Designing an antibody against an archaeal HEPN domain protein

Our starting design is an antibody Fv, a pair of heavy and light variable domains, sitting against a largely helical face of a HEPN domain-containing protein from Archaea. All structures here are predicted, and every binding outcome is computed from them rather than measured.

The target: MNERIKRPDTKNALSIVNAAERELNYTLKLPVNEESAFNVIRNIYECFRMLGDARLVSKGINSQDHIEQIKELETIQVKTDRPIKLINALRRIRHNINYYGYIPSKAEAEDAISIAKACFSPILESIREEMK

The starting design: VH: QVQLVESGGGVVQPGRSLRLSCAASGFTFSKDAMHWVRQAPGKGLEWVAVISLKGDKKYSVDSVKGRFTISRDNSKNTLFLQMNSLRAEDTAVYYCAKFSQKGIRQAGIAVWGQGTTVTVSS VL: QSVLTQPPSVSAAPGQKVTISCSGSSSVIGDNFMSWYQQLPGTAPKLLIYDDDNRPSGIPDRFSGSKSGTSTTLGITGLQTGDEADYYCGTEDLSSPGDVFGGGTKLTVL

Residues are numbered sequentially along each chain, without an antibody numbering scheme. Heavy Ala33, Val50, Ser52 and Leu53 gather around target Tyr100. In the third heavy loop, Ile104 rests on a mostly nonpolar patch that includes target Ala89, Leu90, Ile93 and Ile115. Light Phe33 lies against target Asn88, Ala89 and Arg92, while light Asp51 and Asp53 form salt bridges with target Arg92 and Lys85, respectively. Each trial is made on, and compared with, the best design so far, which we call the working design.

What does heavy Leu53Gln do to binding? Predicted binding becomes much weaker. In the second heavy loop, leucine lies against target Tyr100, Gly101 and Tyr102. Glutamine keeps the backbone hydrogen bond to target Tyr100, but packs only against Tyr102. This aromatic stretch seems to suit a branched, nonpolar side chain better than a polar one, so leucine stays.

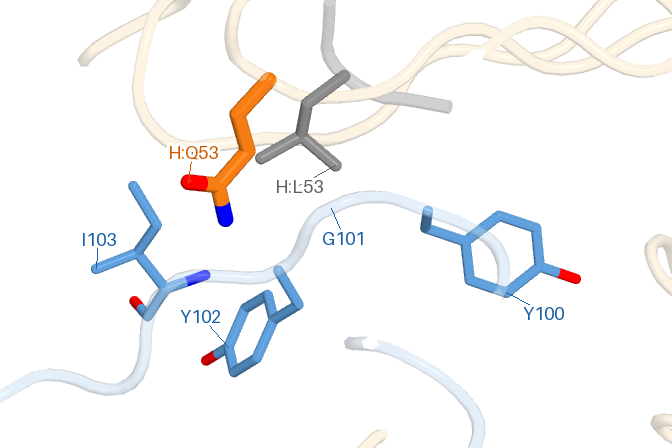
Heavy Leu53Gln beside target Tyr100, Gly101 and Tyr102, with the old side chain gray, the new one orange and target residues blue. Dashes in these pictures mark polar contacts in a single prediction; the description keeps to bonds found in a majority of the models.

Is heavy Arg105Gln favourable or unfavourable? It is predicted to be favourable. The arginine, in the third heavy loop, leans on target Leu86, whereas glutamine meets target Asp111 and hydrogen bonds to it. Its neighbours adjust: heavy Ile104 trades target Glu108 for Ala112, and heavy Gln106 loses its hydrogen bonds to target Arg92 and Asn96. The shorter, neutral side chain may seat the loop well enough to outweigh those losses. Heavy Gln105 joins the working design.

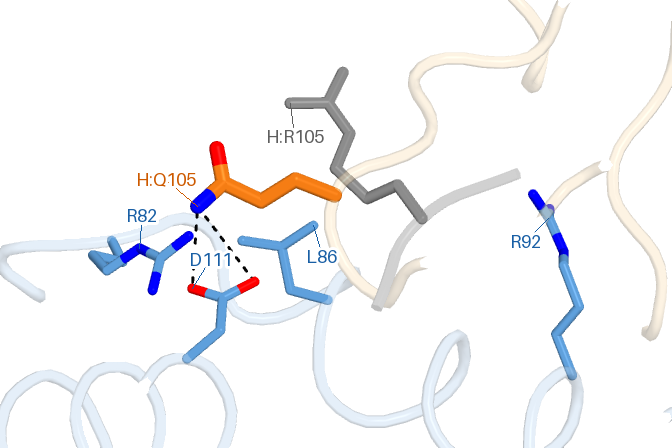
Heavy Arg105Gln with target Arg82, Leu86, Arg92 and Asp111.

Does heavy Ile104Val sacrifice binding strength? No, computed strength improves. Though one carbon smaller, valine keeps the contacts with target Leu90, Ile93, Asp111, Ala112 and Ile115, adds Ala89, and gains a backbone hydrogen bond to Asp111. Heavy Gln106 regains its bond to target Asn96, while heavy Gln105 moves from target Asp111 to Leu86. A smaller nonpolar group probably settles more comfortably into this patch. We carry valine forward.

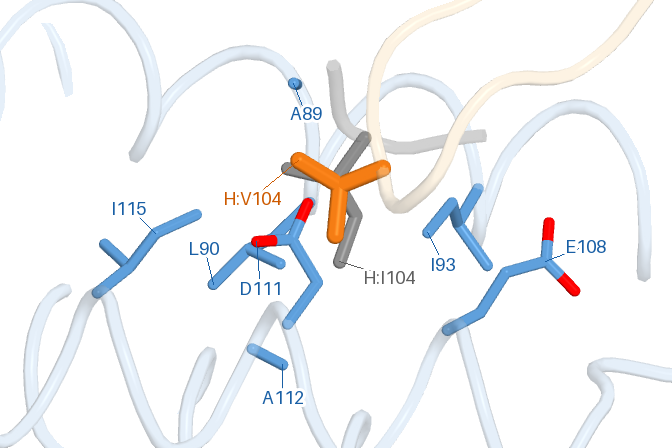
Heavy Ile104Val among target Ala89, Leu90, Ile93, Asp111, Ala112 and Ile115.

Is heavy Val104Ile/light Pro97Gly likely to harm binding? Yes, it is predicted to be harmful. Isoleucine picks up target Glu108 but loses Ile93 and Ala112. In the third light loop, glycine gives up proline's packing against target Tyr99 and Tyr100, making a backbone hydrogen bond to Tyr100 instead. Nearby, light Leu94 comes away from target Arg91 and Arg92. Either replacement could contribute, and neither is kept.

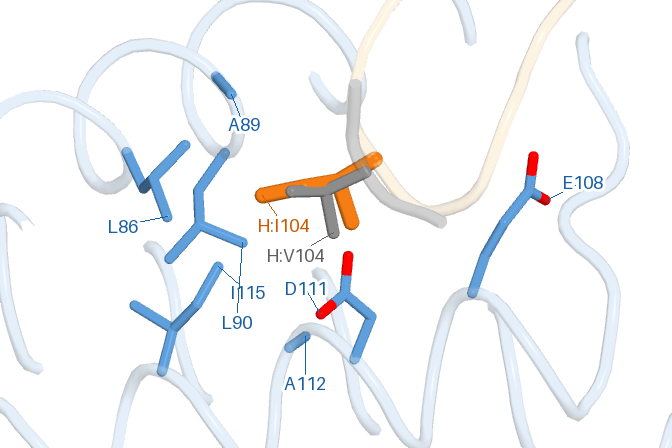
Heavy Val104Ile with target Ala89, Leu90, Glu108, Asp111 and Ile115.

Could heavy Val104Asn boost affinity? No, it is expected to reduce it. Asparagine makes hydrogen bonds to target Asp111 and Arg92, but loses valine's packing against Leu90, Ala112 and Ile115. Polar bonds appear to be poor compensation for leaving nonpolar surface uncovered. The working design keeps valine.

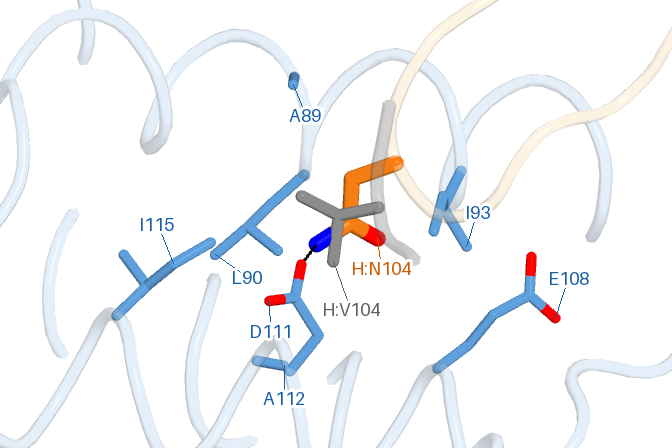
Heavy Val104Asn with target Ala89, Leu90, Ile93, Asp111 and Ile115.

What follows from light Glu92Gln/Asp99His, both in the third light loop? Modelled binding becomes stronger. The glutamate hydrogen bonds to target His95 and Tyr100; glutamine, whose amide can donate as well as accept, keeps both and adds target Asn96. Light position 99 has no lasting target contact before or after. The new bond is a plausible explanation, but the pair also removes two negative charges and rearranges nearby backbone bonds, so we cannot divide the credit. Both replacements enter the working design.

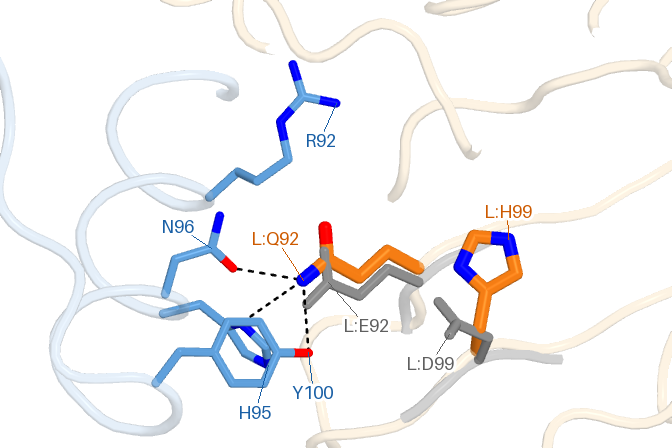
Light Glu92Gln/Asp99His with target Arg92, His95, Asn96 and Tyr100.

Does light Phe33Leu work for binding or against it? Against it, by prediction. In the first light loop, the phenylalanine ring spans target Asn88, Ala89 and Arg92, while leucine reaches only Ala89. Being nonpolar seems insufficient here without the breadth of a flat ring. Phenylalanine stays.

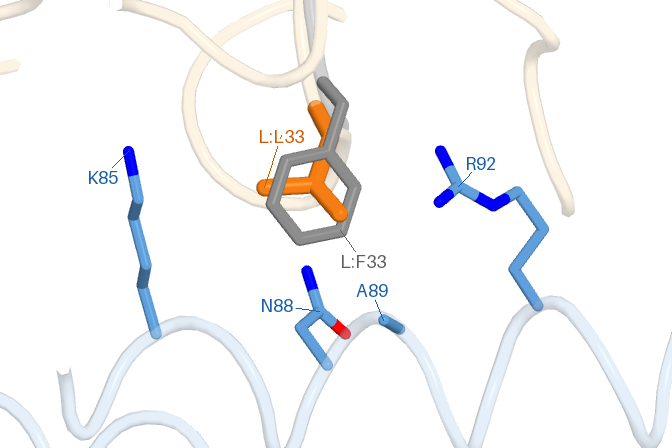
Light Phe33Leu with target Lys85, Asn88, Ala89 and Arg92.

Does heavy Gln106Lys cost binding strength? Yes, predicted strength falls. Glutamine lies along target Arg92 and hydrogen bonds to Asn96. Lysine loses that bond and only grazes the arginine, perhaps because the two positive charges repel. We keep glutamine.

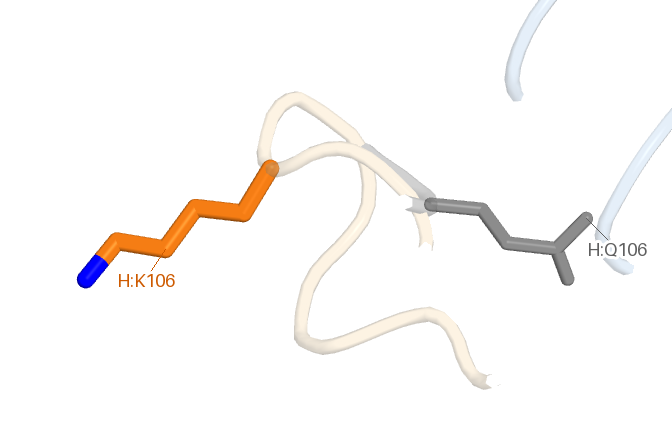
Heavy Gln106Lys, with the old binder laid onto the new pose and no target residue close enough to be drawn.

Should we expect heavy Ala33Leu/light Asp31Ser to hurt binding? Yes, the computed effect is harmful. Leucine, in the first heavy loop, touches target Tyr100 as alanine does, but heavy Leu53 loses its backbone bond to that tyrosine and its packing against target Tyr100 and Gly101. In the first light loop, serine keeps the backbone bonds to target Asn88 and Arg91 but loses aspartate's contact with Ile67. Crowding around the tyrosine is one possible cause, though the two effects cannot be separated. Both replacements are dropped.

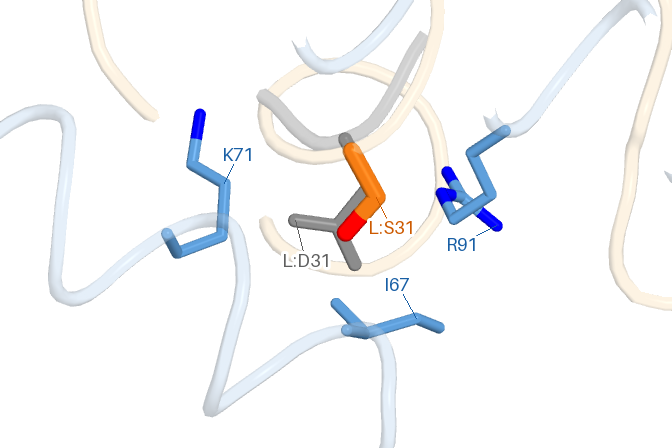
Light Asp31Ser with target Ile67, Lys71 and Arg91.

Could heavy Lys57Ser/light Ser96Arg strengthen binding? No, predicted binding stays about level. Heavy Lys57 hydrogen bonds to the backbone of target Asn98, and light Ser96 has a backbone bond with target His95. Both bonds go, leaving the new serine just brushing target Tyr99 and the arginine brushing His95 and Tyr99. Gains elsewhere may compensate, since heavy Tyr59 and light Pro97 now rest against target Tyr100. The working design is unchanged.

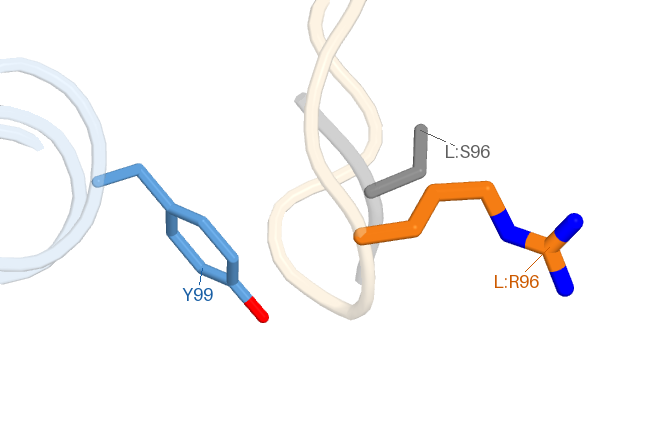
Light Ser96Arg beside target Tyr99.

What consequence does light Gly30Arg have? Essentially none for modelled binding. This position in the first light loop keeps its backbone hydrogen bond to target Lys71, and arginine adds a salt bridge to target Glu68. The contacts alone do not explain the lack of gain, although a salt bridge often barely repays the cost of shedding water and restraining a long side chain. Glycine stays.

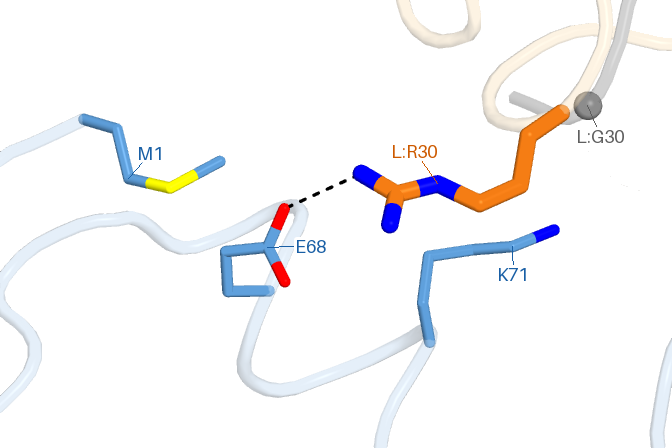
Light Gly30Arg with target Met1, Glu68 and Lys71.

Would you call light Gln92Met favourable or unfavourable? The prediction is unfavourable. Methionine fits against target Arg92, His95 and Tyr100, but makes none of glutamine's hydrogen bonds to His95, Asn96 and Tyr100. Since the side chains are similar in size, this suggests that the site prefers a polar partner. The working design retains glutamine.

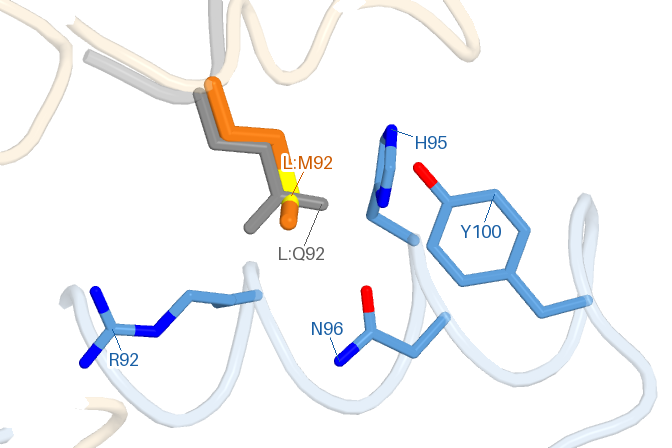
Light Gln92Met with target Arg92, His95, Asn96 and Tyr100.

Is any strength given up with light Pro97Met? No, computed strength is roughly preserved. Like proline, methionine lies against target Tyr99 and has a backbone bond to Tyr100. Light Gln92 loses its bonds to target His95 and Tyr100 but keeps the one to Asn96, hinting that these bonds are not equally important. With no clear gain, proline stays.

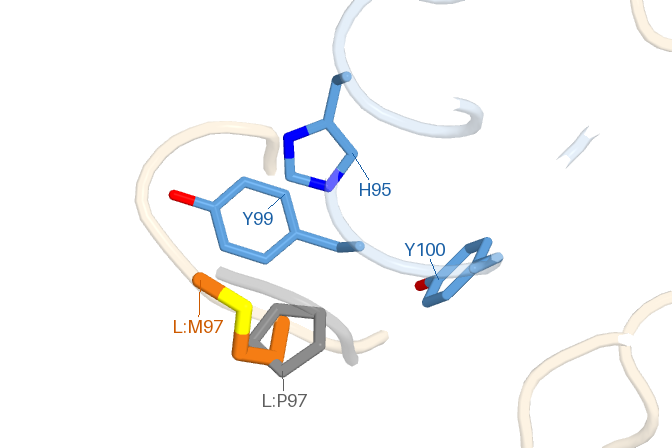
Light Pro97Met with target His95, Tyr99 and Tyr100.

Is light Phe33Arg likely to damage binding? Yes, and the predicted damage is large. Arginine still touches target Asn88 and forms a salt bridge with target Glu74, but the ring's contacts with Ala89 and Arg92 disappear. Light Asp31 also trades its backbone bond to target Asn88 for a salt bridge with target Lys71. The new charge pairs apparently cannot replace the ring's packing, and a positive charge near target Arg92 may add to the cost. We keep phenylalanine.

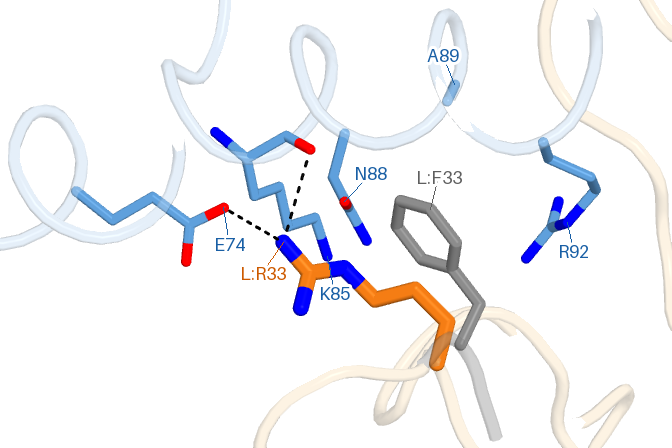
Light Phe33Arg with target Glu74, Asn88, Ala89 and Arg92.

Might heavy Gln106Ile/light Gln92Met raise affinity? No, predicted affinity drops sharply. Isoleucine stays against target Arg92 and adds a backbone bond to it, while methionine packs against target Arg92 and His95. The glutamines' hydrogen bonds vanish, including the one each makes to target Asn96. The loss exceeds that from light Gln92Met alone, suggesting an added cost when this asparagine loses both partners. Both glutamines remain in the working design.

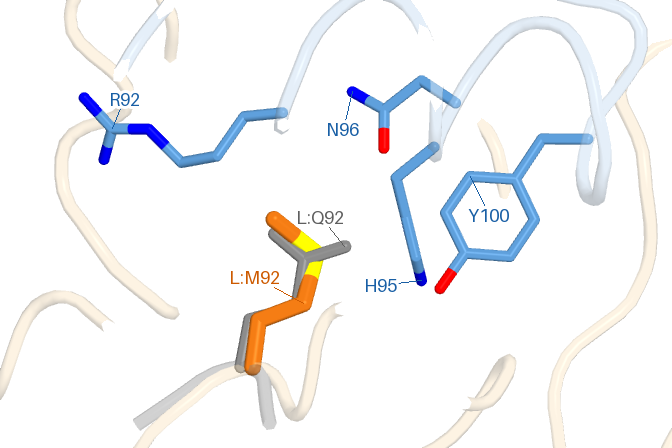
Light Gln92Met, one of the paired replacements, with target Arg92, His95, Asn96 and Tyr100.

What happens with heavy Val104Ile on its own? Computed binding becomes weaker. Isoleucine covers much of the same patch but loses target Ala89 and the backbone bond to Asp111. Heavy Gln106 also lets go of target Arg92 and Asn96, and new hydrogen bonds elsewhere in the loop do not make up the difference. The extra carbon probably shifts how the loop sits, in keeping with the earlier preference for valine, which stays.

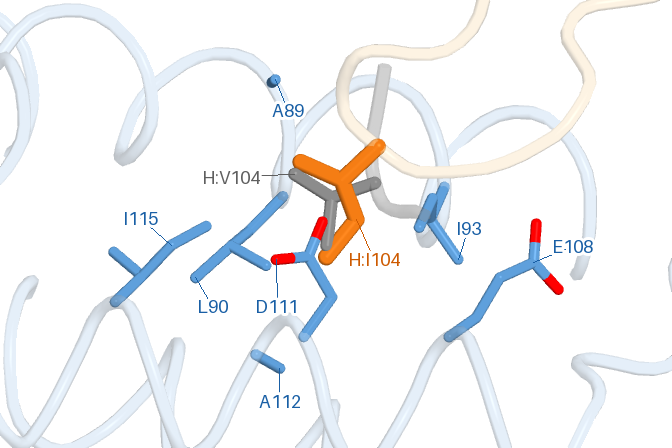
Heavy Val104Ile with target Ala89, Leu90, Ile93, Asp111, Ala112 and Ile115.

Does light Phe33Tyr help or hinder binding? It is predicted to hinder it. Tyrosine preserves the packing against target Asn88, Ala89 and Arg92, and adds hydrogen bonds to the backbone of target Lys85 and Ala89. These contacts do not account for the decline; one possibility is that burying the hydroxyl costs more than its bonds return. Phenylalanine stays.

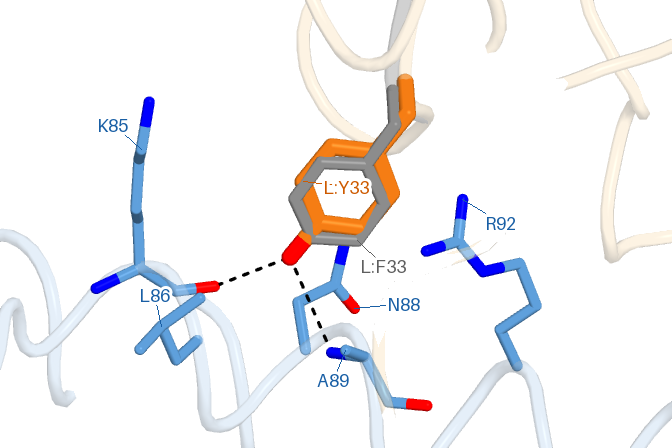
Light Phe33Tyr with target Lys85, Asn88, Ala89 and Arg92.

The best design overall carries heavy Ile104Val/Arg105Gln and light Glu92Gln/Asp99His. It is predicted to bind far better than the starting design, and its interface is modelled with confidence.

Its sequence: VH: QVQLVESGGGVVQPGRSLRLSCAASGFTFSKDAMHWVRQAPGKGLEWVAVISLKGDKKYSVDSVKGRFTISRDNSKNTLFLQMNSLRAEDTAVYYCAKFSQKGVQQAGIAVWGQGTTVTVSS VL: QSVLTQPPSVSAAPGQKVTISCSGSSSVIGDNFMSWYQQLPGTAPKLLIYDDDNRPSGIPDRFSGSKSGTSTTLGITGLQTGDEADYYCGTQDLSSPGHVFGGGTKLTVL

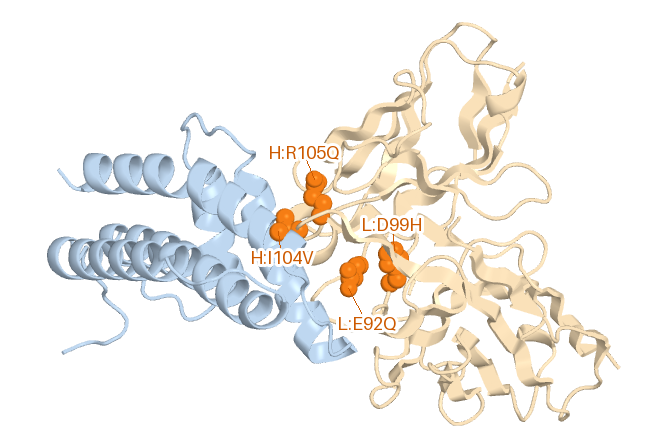
The whole final complex, with the target pale blue, the binder pale orange and the side chains that differ from the start as orange spheres.

So what does this target want from a binder? The predictions favour closely fitted nonpolar side chains in three places: leucine at heavy 53 against target Tyr100 to Tyr102, valine at heavy 104 in the patch around target Leu90, Ile93 and Ile115, and phenylalanine at light 33 across target Asn88, Ala89 and Arg92. They favour neutral amides at heavy 106 and light 92, where both glutamines hydrogen bond to target Asn96, although the gain at light 92 comes together with histidine at light 99. They also prefer glutamine to arginine at heavy 105.

Light 30 and 97, and heavy 57 paired with light 96, tolerate the replacements tried without benefiting. Elsewhere, the predictions argue against polar side chains at heavy 53 and 104, extra bulk at heavy 104, positive charge beside target Arg92, and nonpolar substitutes for the partners of target Asn96. At light 33 they favour the plain aromatic ring, even over side chains that offer an extra hydrogen bond or salt bridge.